The binder, a nanobody, covered a patch of gamma-glutamylcyclotransferase from Novosphingobium where hydrophobic side chains on several strands lay beside charged residues and loops. All structures and binding changes described here were predicted by computation, not observed.

Target sequence: MTGVRGRLFFFYGTLTHEHDNPTSAAAMRLLEPIGHGAVRGELRVVAHGAGWYPVLTPRRQGGWVQGWLYSPRQGFDRRILAQFDRYEEADRRWPEYRRKRVNVRIGVRRVLAEAYIHARALHPGLKRVPSGDFSAFVARCGAKSFASGTGKGARR

Starting nanobody, numbered sequentially rather than by an antibody scheme: DVQLVESGGGLVQPGGSLRLSCAASGDISRFKFVGWYRQAPGKQRELVATIVGKFNHEYADSVKGRFTISRDNAKNTVYLQMNSLRPEDTAVYYCNALKFRGDPRDTEYWGQGTLVTVSS

Predicted structure:
């Protein structure tokens, strides 16, 4: 009906209302958090500078990656979507992340939402987080999440 | 507490149309998830259509192009317009709503259902 405004988004890392992210703050104001949810898959993290950033690998079975489901507000359009794609560097030729649709569990229901998922081969530098909860991982480790200005997939 | 009451079910011939209504006793605009599910005899309850947030409308593959979900917040009502009905659409249809899924105390609300029978 409204093109990109009819899409839902699942964020499980630094692009959530639970993290300070000044690079994307204006774009995040055009998204409303509508529920805590999970995607079936594996969460891994990458150390970068003084912080961490997460990658999600969807699976048909196994554990769950925790995150938040978002619905666009009035004013969300293709320019705003492009800002998220640039932040995640998903508009590059060989991206670390691709924006894909995933099934998000909310309670007993499932909804289809777009998420930035890992698009490269796994390697030993990707540390598994068995809980699937990036915010809890960062809090427990006393480390900062990946800061603005460098993008989620900019550095290995 | 919110009560959901479905109406509009009945007997209809294949190819016909029905419009289901779900009246809520409270302010439906506060619900982030509203939808319709159905359960045929001997089968599990399945999703038919949902509205999530303000602009997202999703449908089961079996009903895409034939069914349309809508909501009228001023009337506290959710609708399901069902066109080109088929015998396999025969089921009890249930209205469902959830405010927000971030508080363990949030309650999922269900109506008691309305029967739709599609038969010649």
């Amino acid at each position: 009906m409204t093109g990109v405004r009819g899409r839902l988004f699942f964020f499980y890392g630094t692009l959530t209302h639970e993290h300070d992210n000044p690079t994307s703050a204006a774009a995040m104001r055009l998204l409303e958090p509508i529920g805590h949810g999970a995607v079936r898959g594996e969460l891994r993290v990458v150390a970068h500078g003084a912080g961490w950033y997460p990658v999600l690998t969807p699976r048909r079975q196994g554990g769950w990656v925790q995150g938040w489901l978002y619905s666009p507000r009035q004013g969300f359009d293709r320019r705003i979507l492009a800002q998220f794609d640039r932040y995640e560097e998903a508009d590059r030729r060989w991206p670390e992340y691709r924006r894909k649709r995933v099934n998000v569990r909310i309670g007993v229901r499932r909804v289809l939402a777009e998420a930035y998922i890992h698009a490269r081969a796994l390697h030993p530098g990707l540390k598994r987080v068995p809980s699937g909860d990036f915010s809890a991982f960062v809090a427990r480790c006393g480390a900062k999440s990946f800061a603005s200005g460098t993008g989620k997939g900019a550095r290995r | 507490d919110v009560q959901l009451v479905e109406s509009g079910g009945g007997l209809v011939q294949p190819g016909g149309s029905l419009r289901l209504s779900c009246a809520a006793s409270g302010d439906i605009s506060r619900f982030k998830f509203v939808g319709w599910y159905r359960q045929a005899p001997g089968k599990q309850r399945e999703l038919v259509a949902t509205i999530v947030g303000k602009f997202n409308h999703e449908y089961a593959d079996s009903v895409k192009g034939r069914f349309t979900i809508s909501r009228d917040n001023a009337k506290n009502t959710v609708y399901l317009q069902m066109n080109s009905l088929r015998p396999e659409d025969t089921a009890v249809y249930y209205c469902n709503a959830l405010k927000f899924r971030g508080d363990p105390r949030d309650t999922e609300y269900w109506g008691q259902g309305t029967l739709v029978t599609v038969s010649s």

At the start, Phe33 of CDR1 lay against target Ile34, Leu69, Ile106 and Arg109. CDR2 covered target Arg5, Gly6 and Leu8, while CDR3 reached target Trp68 and held Arg109 through polar contacts. Every mutation was made in the binder and compared with the working design, the strongest predicted binder up to that point.

Trial 1, Val52→Ile/Leu98→Tyr, was predicted to bind about as well as the start. In CDR2, the longer Ile52 kept its contact with target Leu8 and added Val111. In CDR3, Tyr98 only grazed target Ile106 and Arg109, as leucine had. The extra bulk apparently bought little, and neither mutation was kept.

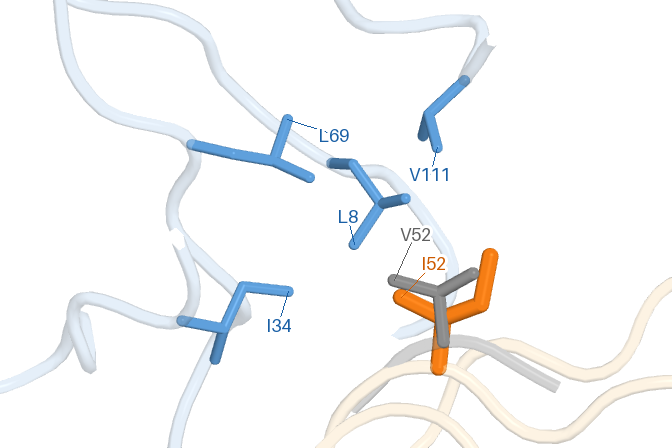
Val52→Ile near target Leu8 and Val111, with the old side chain gray, the new one orange and target residues blue. Only one of the repeated predictions is pictured each time, with dashes for its possible hydrogen bonds; the text counts only contacts that most of the models share.

According to the prediction, Gly53→Arg/Asn96→Leu in trial 2 made the binder far worse at holding the target. The variant could not be placed reliably and was dropped. Leucine could not supply the hydrogen bond from Asn96 of CDR3 to target Arg109. Arginine may also have been too large where Gly53 of CDR2 had skimmed target Ile34 and Ser71.

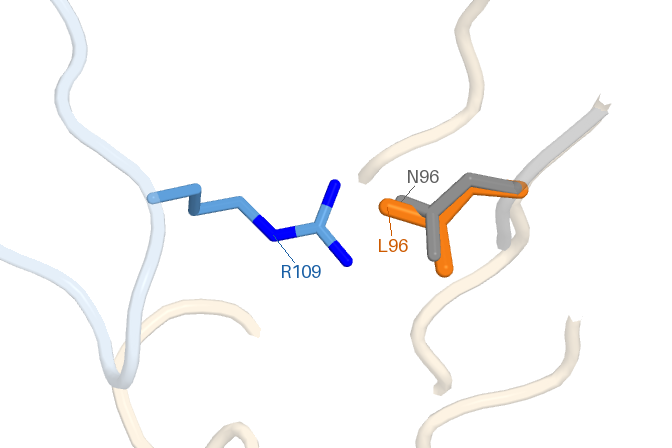
Asn96→Leu beside target Arg109.

The computed outcome of trial 3, Val52→Thr/Phe55→Leu, was a large loss. No dependable pose emerged, and the pair was discarded. Threonine put a hydroxyl where valine had met the hydrophobic target Leu8, and leucine removed the CDR2 ring that had rested on target Arg5. Either could have loosened the loop's hold.

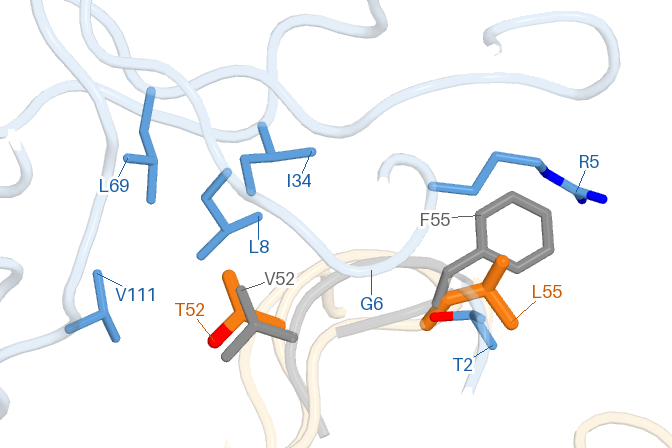
Val52→Thr/Phe55→Leu with target Arg5, Gly6 and Leu8.

In trial 4, Gly53→Ser/Asn56→Glu had a strongly unfavorable predicted effect and was rejected. Asn56 of CDR2 had hydrogen-bonded to the backbone of target Gly6 and leaned on Leu8. Glutamate, longer and unable to donate a hydrogen bond, may have suited that spot poorly, or position 53 may have needed glycine. The pose was too uncertain to tell.

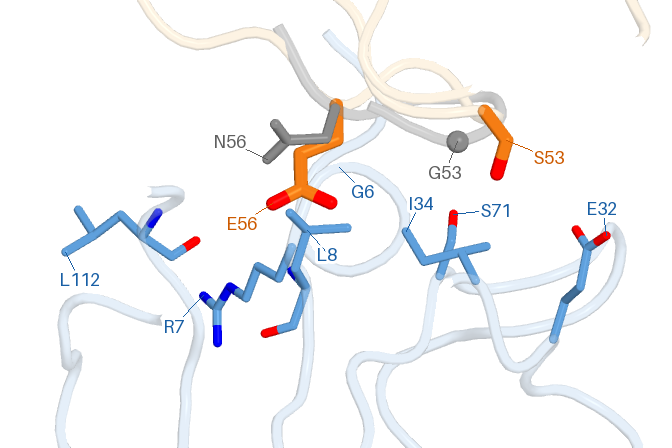
Gly53→Ser/Asn56→Glu near target Gly6, Leu8 and Ser71.

Trial 5, Leu98→Tyr/Glu108→Asp, was judged better in predicted binding and became the working design. In CDR3, Asp108 preserved the salt bridge to target Arg109, and it now also touched target Val108 and hydrogen-bonded to its backbone. Tyr98 settled onto target Ile106 and Arg109. Elsewhere, binder Phe55 reached target Gln74, and framework Trp110 met target Val108. Since the same tyrosine had made little contact in trial 1, the shorter acid may have drawn the loop closer, though neither mutation was tested alone.

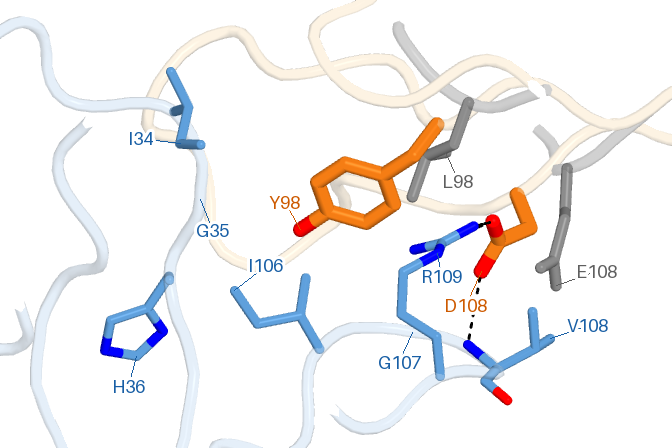
Leu98→Tyr/Glu108→Asp with target Ile106, Val108 and Arg109.

The model had Tyr98→Phe/Gly102→Asp/Asp108→Phe, trial 6, holding the target far less well. It yielded no trustworthy complex and was set aside. Phenylalanine at 108 could form neither the salt bridge to target Arg109 nor the side-chain hydrogen bond to target Val108, a plausible cause. However, Tyr98 also lost its hydroxyl, and a charge replaced CDR3's Gly102 at the edge of target Trp68.

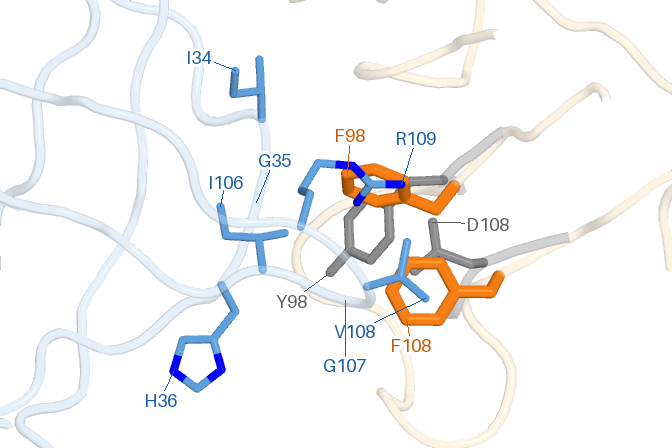
Tyr98→Phe and Asp108→Phe near target Ile106, Val108 and Arg109.

Trial 7, Lys32→Tyr/Phe33→Asn/Asp108→Arg, came out as a heavy predicted loss and was not kept. Its pose was unresolved, but each mutation had a likely cost. Tyrosine gave up the salt bridge from Lys32 of CDR1 to target Glu32. Asparagine brought a polar group to the hydrophobic patch around target Ile34, and arginine at 108 set a positive charge beside target Arg109.

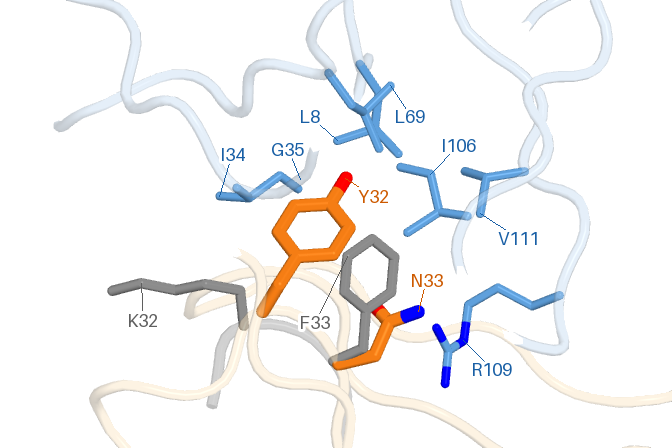
Lys32→Tyr/Phe33→Asn near target Ile34, Leu69 and Ile106.

The effect of Asn56→Thr/Phe100→Arg in trial 8 was computed to be very unfavorable. With no credible pose, the variant went no further. Threonine may have been too short to reproduce Asn56's bond to the backbone of target Gly6. Arginine replaced a CDR3 ring that had covered target Pro33, Ile34, Gly35 and Trp68. This trial could not separate the two effects.

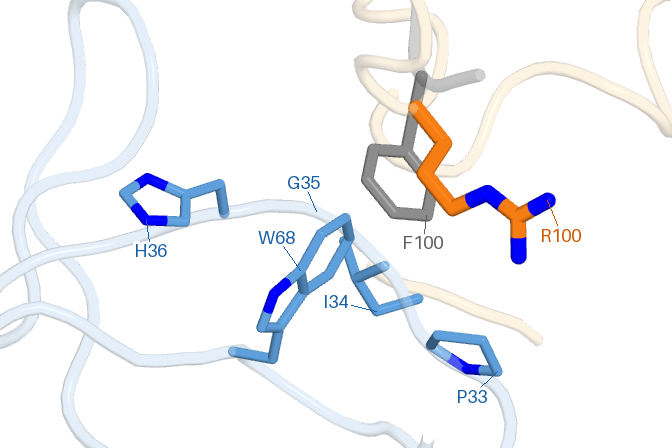
Phe100→Arg near target Ile34, Gly35 and Trp68.

Trial 9, Phe33→Trp/Glu58→Met/Asp108→Ala, was judged a much weaker predicted binder. It too lacked a reliable pose and was dropped. Tryptophan may have crowded the space between target Ile34, Leu69 and Ile106, while alanine removed the acid paired with target Arg109. Glu58 of CDR2 had only brushed target Val111, so its contacts offered little explanation.

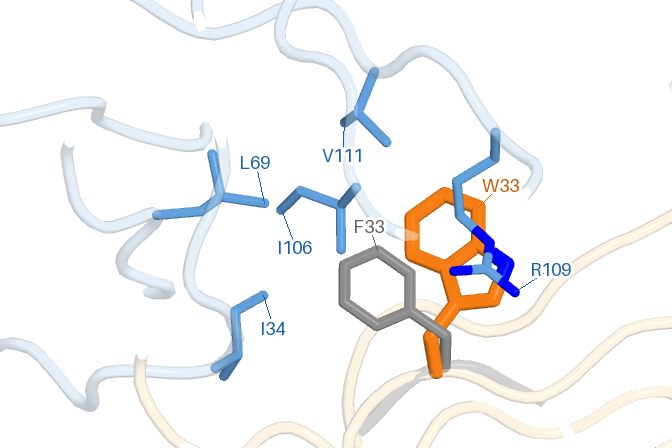
Phe33→Trp among target Ile34, Leu69 and Ile106.

According to the prediction, Tyr98→Ile/Phe100→Leu in trial 10 weakened the binder's hold, and the working design stood. Ile98 kept target Arg109 but lost Ile106. Leu100 touched target Ile34 and Ile106 but no longer Pro33, Gly35 or Trp68. Binder Phe33 shifted from target Leu69 to Val111, and binder Tyr37 gained a hydrogen bond to target Arg109. Meanwhile, binder Asp108 lost its backbone bond to target Val108, and binder Trp110 lost touch with that residue. The smaller side chains seemed to seat CDR3 less well.

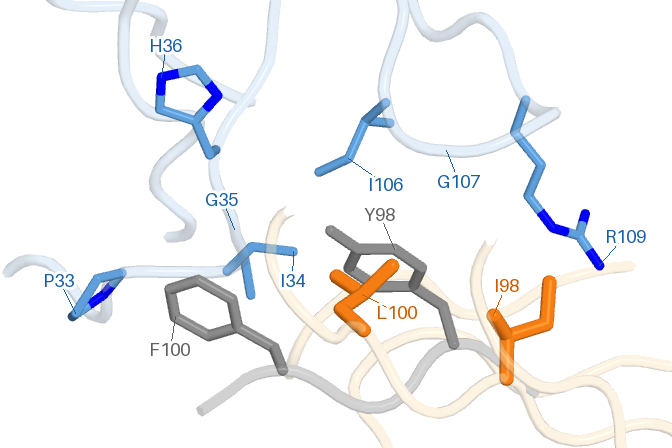
Tyr98→Ile/Phe100→Leu with target Ile34, Ile106 and Arg109.

For trial 11, Phe55→Glu/Asn96→Leu, the modelled outcome was a large loss. No convincing pose was found, and both mutations were discarded. In the working design, Phe55 spread across target Arg5, Pro72, Arg73 and Gln74. An acid might seem suited to those arginines, but it lacked the ring's flat surface. Leu96 again forfeited the hydrogen bond to target Arg109, as in trial 2, and could alone have explained the result.

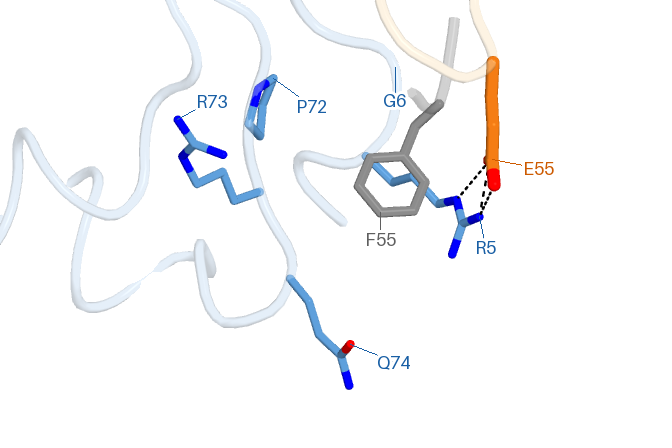
Phe55→Glu near target Arg5, Pro72, Arg73 and Gln74.

Trial 12, Phe33→Ile/Phe100→Arg/Asp103→Gly, was strongly favorable for predicted binding and gave the new working design. Ile33 retained target Ile34, Ile106 and Arg109 but let go of Leu69. Arg100 rested only on target Trp68, and position 103 in CDR3 made no lasting contact before or after. Binder Val52 gained target Ile34, and binder Tyr98 gained target Gly107.

These contacts did not readily explain so large a gain. A compact Ile33 may have allowed closer seating, or Gly103 may have relaxed the loop. The tolerance of Arg100 here cast suspicion on Asn56→Thr in trial 8, although the surrounding sequences differed.

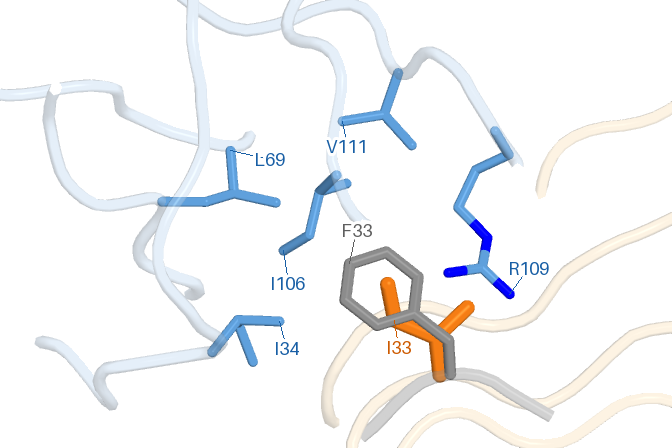
Phe33→Ile among target Ile34, Ile106 and Arg109.

Against this design, Tyr98→Leu/Asp108→Val in trial 13 was predicted to bind far worse. It could not be positioned with confidence and was rejected. Leucine removed the ring lying on target Ile106 and Gly107, and valine could not replace the acid's bonds to target Val108 and Arg109. Because the starting design had accommodated Leu98, the lost acid seemed the likelier cause.

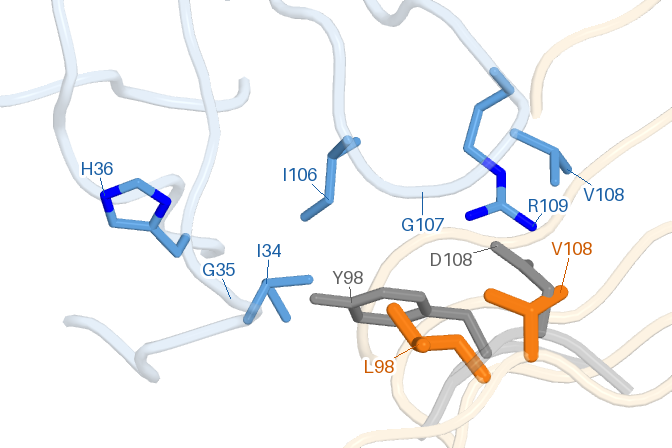
Tyr98→Leu/Asp108→Val near target Ile106, Val108 and Arg109.

The model found Asp106→Ser/Asp108→His, trial 14, much worse at holding the target. Its pose was uncertain, and it was not carried forward. Asp106 of CDR3 had made only glancing contact with target His36, whereas histidine at 108 took away the negative charge facing target Arg109. That again pointed to position 108, although a role for binder Asp106 in shaping the loop remained possible.

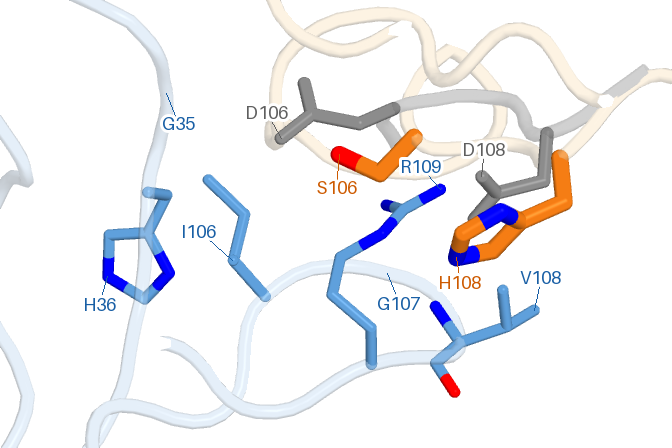
Asp106→Ser/Asp108→His near target His36, Val108 and Arg109.

The predicted outcome of trial 15, Phe55→Tyr/Pro104→Arg, was a gain, and both mutations were kept. Tyr55 stayed on target Arg5, Pro72 and Arg73, and its added hydroxyl allowed a hydrogen bond to the backbone of target Gln74. Pro104 of CDR3 had made no stable contact, but Arg104 formed salt bridges with target Glu18 and Asp133 and lay against His36 and Trp68. Both changes plausibly helped, in unknown proportions.

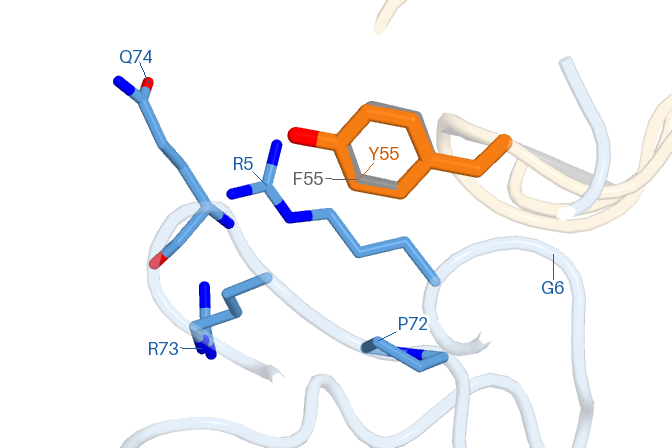
Phe55→Tyr with target Arg5, Pro72, Arg73 and Gln74.

This was the best design overall, carrying Phe33→Ile/Phe55→Tyr/Leu98→Tyr/Phe100→Arg/Asp103→Gly/Pro104→Arg/Glu108→Asp. It was predicted to bind far better than the start, with a confidently modelled interface.

Final sequence: DVQLVESGGGLVQPGGSLRLSCAASGDISRFKIVGWYRQAPGKQRELVATIVGKYNHEYADSVKGRFTISRDNAKNTVYLQMNSLRPEDTAVYYCNAYKRRGGRRDTDYWGQGTLVTVSS

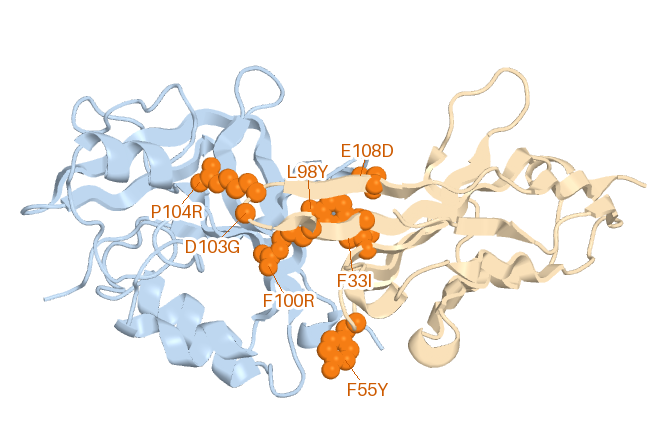
The whole final complex, with the target pale blue, the binder pale orange and side chains that differ from the start as orange spheres.

The predictions favored a binder that surrounded target Arg109 with a short acid at 108, a hydrogen-bonding Asn96 and an aromatic Tyr98. Compact hydrophobic side chains, binder Ile33 and Val52, suited the patch formed by target Leu8, Ile34 and Ile106, with binder Lys32 pairing with target Glu32 alongside. In CDR2, the preferred residues were Tyr55 and Asn56, both bonding to the target's backbone. In CDR3, arginines at 100 and 104 covered target Trp68, with Gly103 between them and the latter reaching target Glu18 and Asp133.

The predictions argued most consistently against losing the acid at binder position 108. They also disfavored variants that replaced binder Gly53, Asn56 or Asn96, removed the ring at 55, or put asparagine or tryptophan at 33. Because mutations always came in combination, each of these preferences remained an inference.